The starting design is a nanobody (VHH) of 118 residues, modelled against an endonuclease from Flavobacteriaceae; the target sequence may be just one domain of that protein.

Target: MKKSHVYFMTNKNNTVIYIGVTANLLKRVYEHKTKKYKSAFTSKYNCDKLVYFEEYSDITQAITREKQLKAGNRKKRKV

Starting nanobody: QVQLQESGGGLVQPGGSLRLSCIASGRTFDIYEIGWFRQVPGKERTFVSGINWSDGSTYYVNSVKGRFTISRDRAKNTVYLQMNSLKPEDTAVYYCAALTISDRRIYWGQGTQVTVSS

A model of the two together, with the target as the first chain:
């Protein structure tokens, strides 16, 4: 059974937070660190530091959690 | 801190097989996921396969599914990549990578060359 994750990326100064969901945490974190998707939020704001993640056995639960966190963390949310 | 050392690379003919090993040392209890990336000169490293340290869940990029198998031996702190049906496009330096829990960093090995050529 593949696990899913809610994870937080931030910039060097911890002033901008990105919240994401993935089924492949190692791959996804590396993609953020190397700015694979240059137009993505994390590439624009240099959010290349993983500061938190949560594990879920069900992607639907991870998506629900992501939405809760984005609703509660409006100060750090981005475009 | 985690240290990773790869081995098992080499020269092989198309259709052949190799088994890569990655031995982890240091704070191995802190490993969350460990896996393999590969790099062709002039390009960025790309994901190949990964395995969750505790439950053994596996992940593969589509181009290697059915040909490559990742496994681990917790007692030996070792991850293996069995590479079958090798193609010239699999030629690369293969790097072991580990994502750690407490500092949430990716640690890398030094790489092992795999060359698939007639």
């Amino acid at each position: 059974m593949k696990k899913s994750h809610v994870y937080f990326m931030t910039n060097k100064n911890n002033t901008v937070i990105y919240i994401g969901v993935t089924a492949n945490l190692l791959k996804r974190v590396y993609e953020h660190k190397t700015k694979k998707y240059k137009s993505a939020f994390t590439s624009k704001y240099n959010c290349d530091k993983l500061v938190y993640f949560e594990e879920y056995s069900d992607i639907t639960q991870a998506i629900t959690r992501e939405k809760q966190l984005k609703a509660g963390n409006r100060k750090k949310r981005k475009v | 801190q985690v240290q990773l050392q790869e081995s098992g690379g080499g020269l092989v003919q198309p259709g052949g097989s190799l088994r890569l090993s990655c031995i982890a040392s240091g704070r191995t209890f802190d490993i969350y996921e460990i896996g393999w990336f590969r790099q062709v000169p002039g390009k960025e490293r790309t994901f190949v396969s990964g395995i969750n340290w505790s439950d053994g869940s596996t992940y593969y990029v589509n181009s290697v599914k059915g040909r490559f198998t990742i496994s681990r031996d917790r007692a030996k702190n070792t991850v293996y990549l069995q590479m079958n049906s090798l193609k010239p496009e699999d030629t690369a330096v293969y790097y072991c990578a580990a994502l750690t829990i407490s500092d949430r960093r990716i640690y890398w090995g030094q790489g092992t060359q795999v060359t698939v050529s007639s």

Residues are numbered sequentially along each chain, not by an antibody scheme. Every structure here is computed, and every change in binding is a prediction rather than a measurement.

The nanobody lies across a helix and its neighbouring strands. Its framework residues Phe37, Arg45, Phe47 and Trp108, with Glu33 of CDR1 and Ile106 of CDR3, cover the target's surface from Asn24 to Tyr30. In CDR3, Leu99 rests on the target's Leu25, Leu26 and Leu50, while Arg104 follows the strand from Leu50 to Phe53. Tyr32 of CDR1 hydrogen-bonds to the target's His5 and Glu55, and CDR2 faces the target's lysine-rich N-terminus. This is the first working design.

Round 1 changes tyrosine 32 to glycine, leucine 99 to tyrosine and arginine 104 to lysine, and the variant comes out far behind in the prediction. It has no reliable pose, so new contacts cannot be read. Removing a hydrogen-bonding ring and enlarging a side chain set among target leucines are both plausible costs, but the edits cannot be separated.

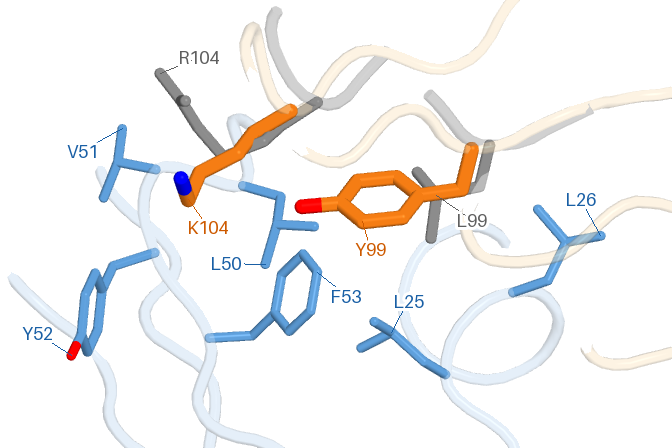
Arginine 104 to lysine and leucine 99 to tyrosine near the target's Leu25, Leu26 and Leu50 to Phe53, with old side chains gray, new ones orange and target residues blue. Throughout, dashed lines are the polar contacts of just the one model drawn; the description keeps to bonds found in a majority of the models.

Round 2 takes asparagine 52 to leucine and tyrosine 59 to arginine, both in CDR2, for a predicted gain. Asn52 has no lasting contact, whereas leucine lies against the target's Lys3. Arg59 trades the tyrosine's packing on the target's Lys2 for contact with Asn24 and hydrogen bonds to the backbone of Lys3 and Ala23. Arginine's long reach and hydrogen-bond donors suit exposed backbone carbonyls, though either edit may supply the gain. Both enter the working design.

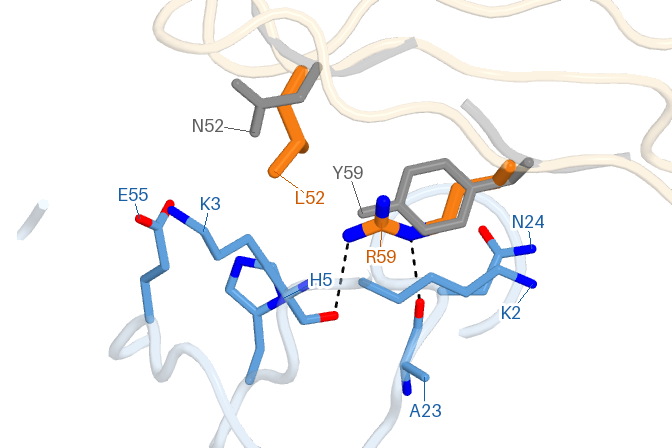
Tyrosine 59 to arginine and asparagine 52 to leucine, with the target's Lys2, Lys3, Ala23 and Asn24.

In round 3, threonine 58 to methionine, arginine 59 to glutamate and arginine 104 to aspartate leave predicted binding about level. Met58, like the threonine, only grazes the target. Glu59 gives up the backbone hydrogen bonds but forms a salt bridge with the target's Lys2. Asp104 leaves the target's Val51 and Phe53, packs on Lys49 and Leu50, and makes a backbone hydrogen bond to Lys33. Gains and losses may cancel, and nothing is kept.

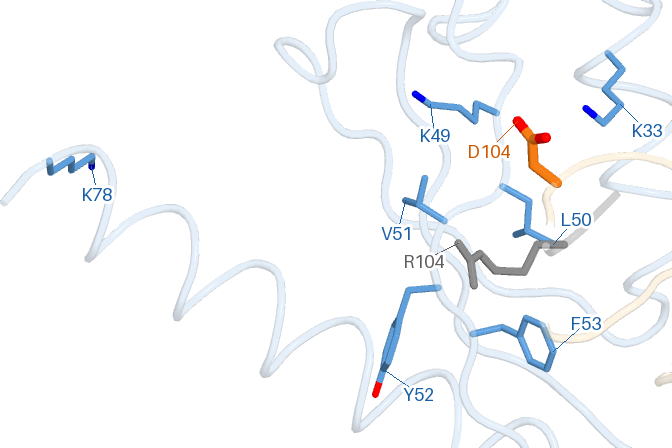
Arginine 104 to aspartate, with the target's Lys33 and Lys49 to Phe53.

Round 4 makes one edit, serine 57 to aspartate, which is expected to enhance affinity. The serine merely brushes the target's Lys3. Aspartate hydrogen-bonds to that residue's backbone and forms a salt bridge with Lys2, which the binder's Thr58 now engages too. An acid complements this positive segment and seems to help secure CDR2 against it. Asp57 is carried forward.

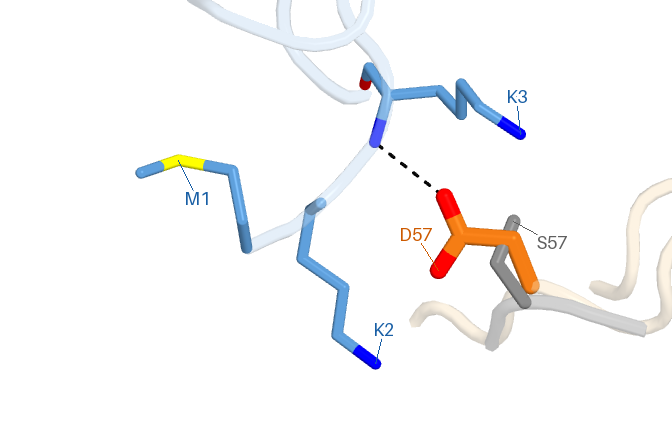
Serine 57 to aspartate beside the target's Met1, Lys2 and Lys3.

Round 5 changes isoleucine 106 to asparagine and scores below the working design. Isoleucine packs against Leu26, Val29 and Tyr30 on the target's helix, but asparagine hardly reaches them. A polar amide is probably a poor substitute on this oily surface, so Ile106 stays.

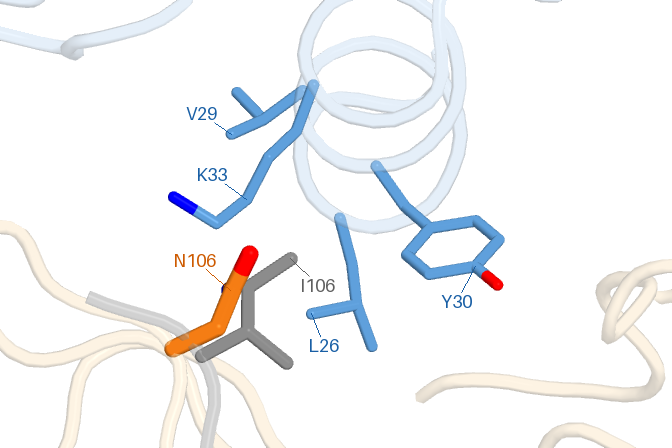
Isoleucine 106 to asparagine, with the target's Leu26, Val29, Tyr30 and Lys33.

Round 6 combines aspartate 55 to tryptophan, threonine 58 to aspartate and arginine 104 to lysine, and is predicted to strengthen binding. The binder's Asp55 pairs with the target's Lys3 but sits close to the like charge of the target's Glu55. Tryptophan removes that likely repulsion, packs on both residues and hydrogen-bonds to the glutamate. Asp58 takes over the salt bridge to the target's Lys2 from Asp57. Lys104 loses arginine's hydrogen bonds to the strand but extends its packing to the target's Tyr52. No single edit can claim the credit, and all three join the working design.

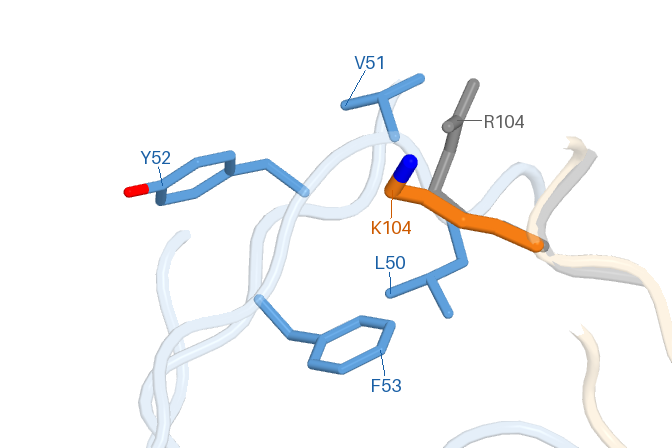
Arginine 104 to lysine along the target's Leu50, Val51, Tyr52 and Phe53.

Round 7, glycine 35 to proline with arginine 59 to tyrosine, brings a large predicted loss. No trustworthy pose emerges. Gly35 only skims the target's Leu26, but proline could distort the binder's backbone there, while tyrosine replaces an arginine that grips the target's backbone. Neither edit is kept.

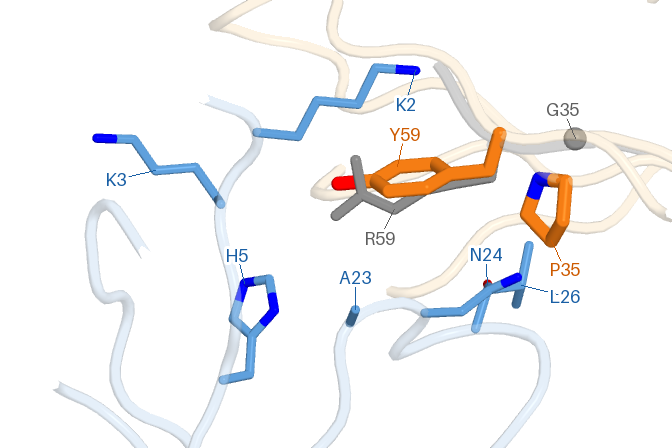
Arginine 59 to tyrosine and glycine 35 to proline, laid onto the earlier design's pose, with the target's Lys3, Ala23, Asn24 and Leu26.

With tyrosine 32 to tryptophan, aspartate 58 to asparagine and leucine 99 to glycine, round 8 scores far below the working design. Its placement is uncertain, so any explanation is inference. Tryptophan lacks the hydroxyl offered to the target's His5 and Glu55, asparagine cannot form a salt bridge with Lys2, and glycine leaves nothing to pack on Leu25 and Leu50.

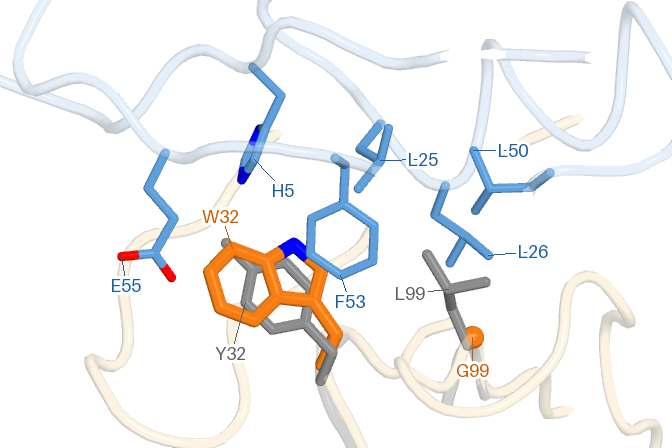
Tyrosine 32 to tryptophan and leucine 99 to glycine, laid onto the earlier design's pose, with the target's His5, Leu25, Leu50, Phe53 and Glu55.

Round 9 returns tryptophan 55 to aspartate, aspartate 58 to threonine and arginine 59 to tyrosine, and is expected to reduce affinity. Asp55 regains its salt bridge with the target's Lys3, along with the unfavorable nearness to the target's Glu55. Thr58 still hydrogen-bonds to the target's Lys2, but without a charge. Tyr59 packs locally and keeps the hydrogen bond to the target's Lys3 backbone while losing the one to Ala23. The working design retains its CDR2, whose advantage is shown here only as a group.

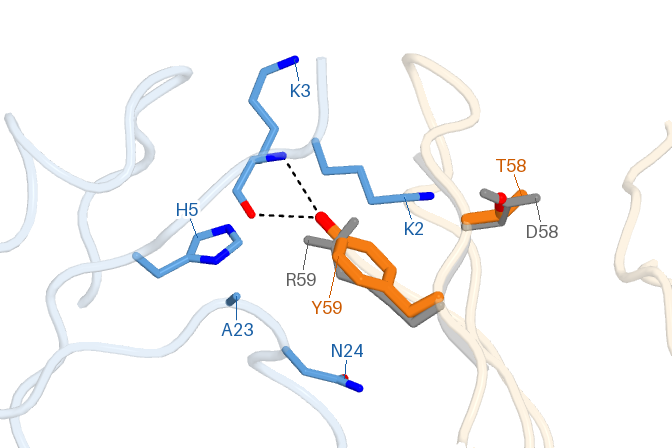
Arginine 59 to tyrosine and aspartate 58 to threonine, with the target's Lys2, Lys3, Ala23 and Asn24.

In round 10, glycine 35 to leucine and aspartate 58 to glutamate are predicted to weaken binding greatly. The model cannot place this variant with confidence. Glutamate preserves the charge facing the target's Lys2, though with a longer reach, and leucine adds bulk near Leu26. As with proline, position 35 may have little room, but neither substitution is tested alone.

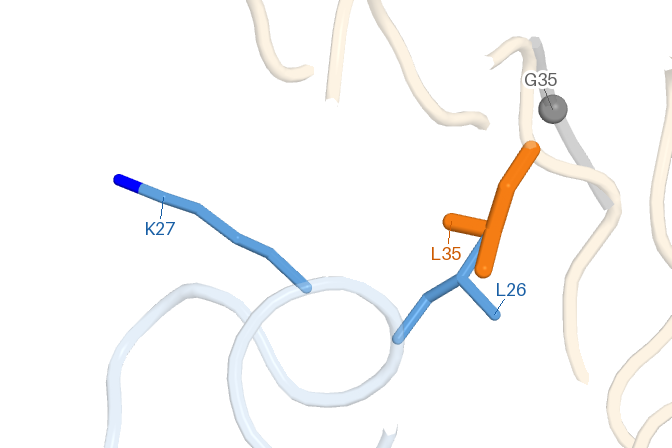
Glycine 35 to leucine, laid onto the earlier design's pose, with the target's Leu26 and Lys27.

Round 11 changes leucine 52 to isoleucine, with essentially no predicted difference. Both pack on the target's Lys3, whose hydrocarbon stem apparently accepts either shape. The binder's Ile106 loses its contact with the target's Lys33 at no evident cost. Leu52 remains.

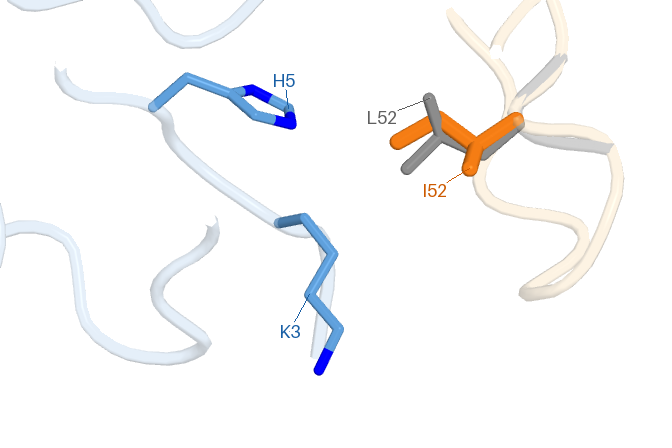
Leucine 52 to isoleucine beside the target's Lys3 and His5.

Round 12 brings tyrosine 32 to phenylalanine, arginine 59 to phenylalanine and lysine 104 to tyrosine, and comes out behind in the prediction. Phe32 still packs on the target's His5, Leu25 and Phe53 but cannot hydrogen-bond to His5 or Glu55. Phe59 likewise packs on the target's Ala23 and Asn24 without the backbone hydrogen bonds. Tyr104 covers the same strand residues as lysine. The lost hydrogen bonds are the likeliest cause, and the edits are dropped.

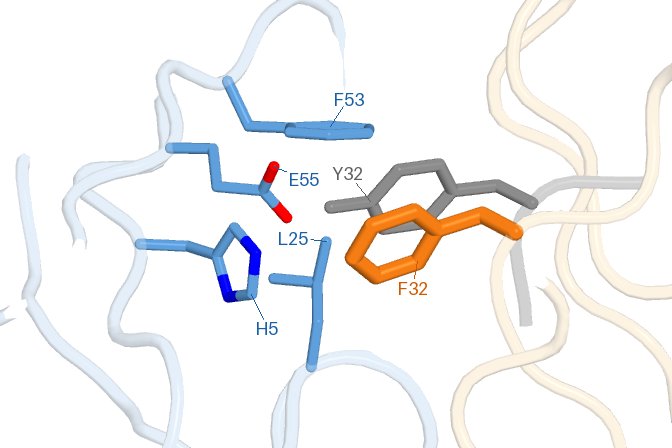
Tyrosine 32 to phenylalanine among the target's His5, Leu25, Phe53 and Glu55.

Round 13 reverts aspartate 57 to serine, aspartate 58 to threonine and lysine 104 to arginine, giving a predicted loss. Ser57 bonds to the target's Met1 backbone instead of engaging Lys2 and Lys3, and Thr58 has no stable contact. Arg104 recovers its hydrogen bonds to the target's Leu50 and Val51 but leaves Tyr52. Those bonds do not rescue the variant, which suggests that the acids facing the N-terminus matter more.

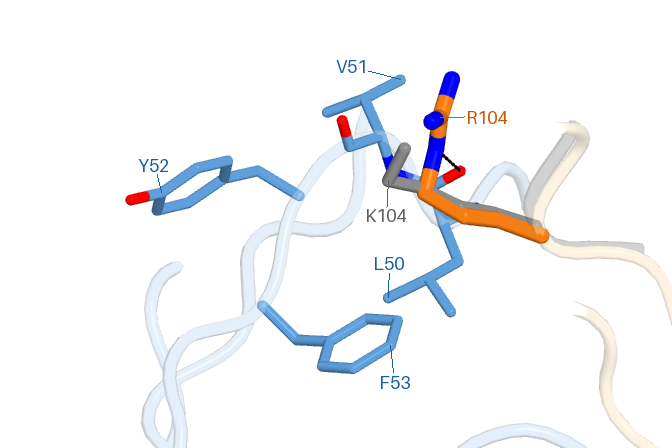
Lysine 104 to arginine, with the target's Leu50 to Phe53.

Round 14 changes tyrosine 32 to phenylalanine, aspartate 57 to histidine and leucine 99 to phenylalanine, and predicted affinity falls steeply. There is no dependable pose to inspect. The variant loses a hydroxyl, loses an acid near the target's Lys2 and gains a ring beside Leu25 and Leu50, any of which could contribute.

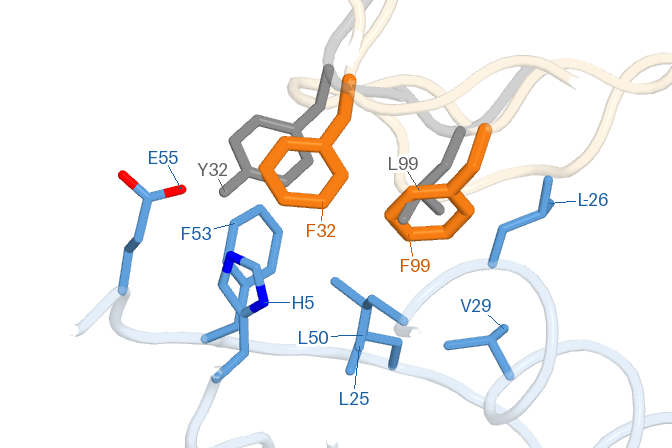
Tyrosine 32 to phenylalanine and leucine 99 to phenylalanine, with the target's His5, Leu25, Leu50, Phe53 and Glu55.

Round 15 pairs leucine 52 to aspartate with leucine 99 to tyrosine and scores far below the working design. Again the binder's position is unresolved. Aspartate might pair with the target's Lys3, but it gives up leucine's nonpolar packing there. Tyr99 is shared with round 1, which raises suspicion of it without isolating it.

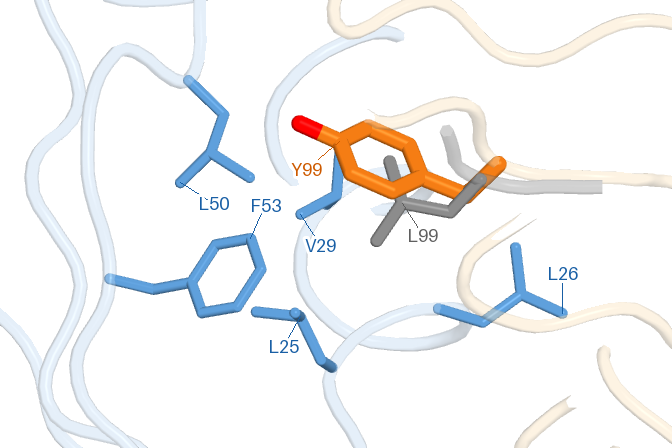
Leucine 99 to tyrosine, with the target's Leu25, Leu26, Val29, Leu50 and Phe53.

Round 16 tests leucine 99 to phenylalanine alone, and the result is a large predicted loss. The ring still packs on the target's Leu25 and Leu50 and even adds Phe53, while the binder's Ile106 parts from the target's Lys33. These contacts do not explain so large a drop. A close fit to leucine's size and shape would account for it, and would agree with the variants carrying tyrosine or glycine here. Leu99 stays.

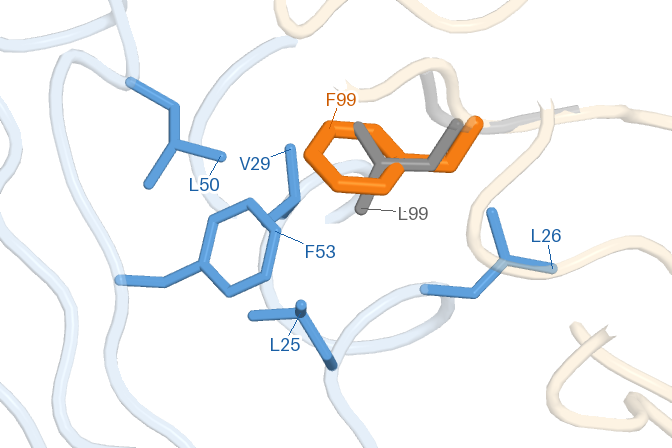
Leucine 99 to phenylalanine, with the target's Leu25, Leu26, Val29, Leu50 and Phe53.

In round 17, tyrosine 32 to tryptophan, glycine 35 to leucine and aspartate 57 to lysine come out far behind in the prediction. No convincing pose is found. Lys57 would bring positive charge toward the target's Lys2 and Lys3, and the other edits enlarge side chains near His5 and Leu26. The blame cannot be divided.

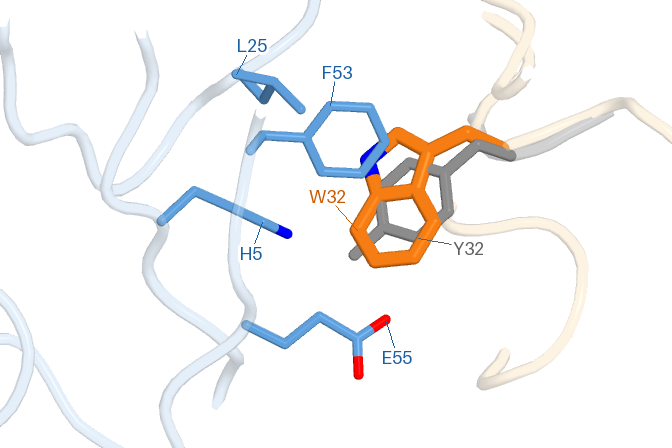
Tyrosine 32 to tryptophan, laid onto the earlier design's pose, with the target's His5, Leu25, Phe53 and Glu55.

Round 18 changes tyrosine 32 to aspartate, tryptophan 55 to aspartate and lysine 104 to arginine, and is predicted to weaken binding. Asp32 keeps only the contact with the target's Phe53 and places a negative charge near the target's Glu55. Asp55 exchanges tryptophan's packing and hydrogen bond for a salt bridge with the target's Lys3, and Arg104 bonds to the strand backbone again. The binder's Arg59 also loses part of its hold. Acids that suit the target's lysines seem less welcome beside its glutamate, and these edits are not kept.

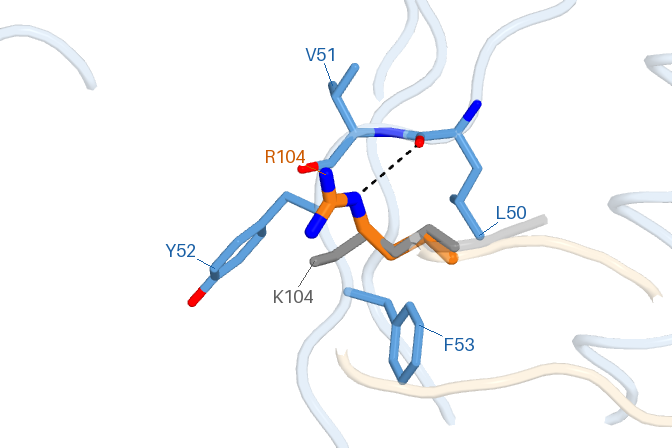
Lysine 104 to arginine along the target's Leu50, Val51, Tyr52 and Phe53.

The best design overall is the one from round 6, carrying Leu52, Trp55, Asp57, Asp58, Arg59 and Lys104. It scores far above the start, and its interface is predicted with confidence.

Final nanobody: QVQLQESGGGLVQPGGSLRLSCIASGRTFDIYEIGWFRQVPGKERTFVSGILWSWGDDRYVNSVKGRFTISRDRAKNTVYLQMNSLKPEDTAVYYCAALTISDKRIYWGQGTQVTVSS

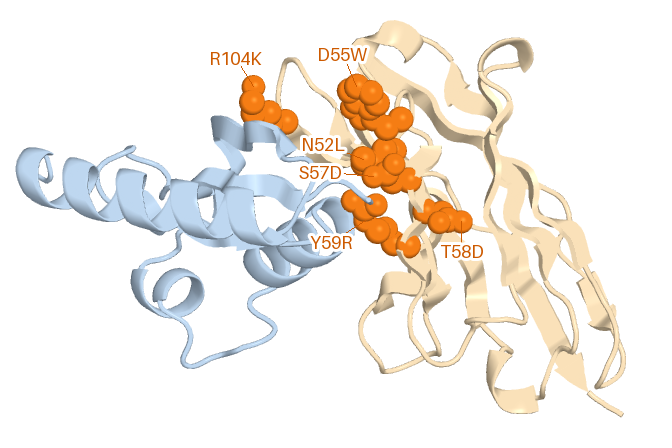
The whole final complex, with the target pale blue, the binder pale orange and side chains that differ from the start as orange spheres.

The predictions favor a binder with a well-fitted nonpolar centre and polar contacts around it. Leu99 and Ile106 carry that centre against the target's Leu25, Leu26, Tyr30 and Leu50, supported by framework residues that were never varied. Single edits argue against phenylalanine at 99 and asparagine at 106. Combined edits suggest keeping Gly35, and keeping Tyr32 for both its ring and its hydroxyl.

At the target's N-terminus, the predictions favor aspartate at binder position 57 and, on evidence from grouped edits, aspartate at 58, leucine or isoleucine at 52, tryptophan at 55 and the backbone-binding arginine at 59. Position 104 looks more tolerant, with lysine packing along the target's strand in the best design. The features to avoid are extra bulk in the centre, lost hydrogen bonds at the rim, and acids next to the target's Glu55.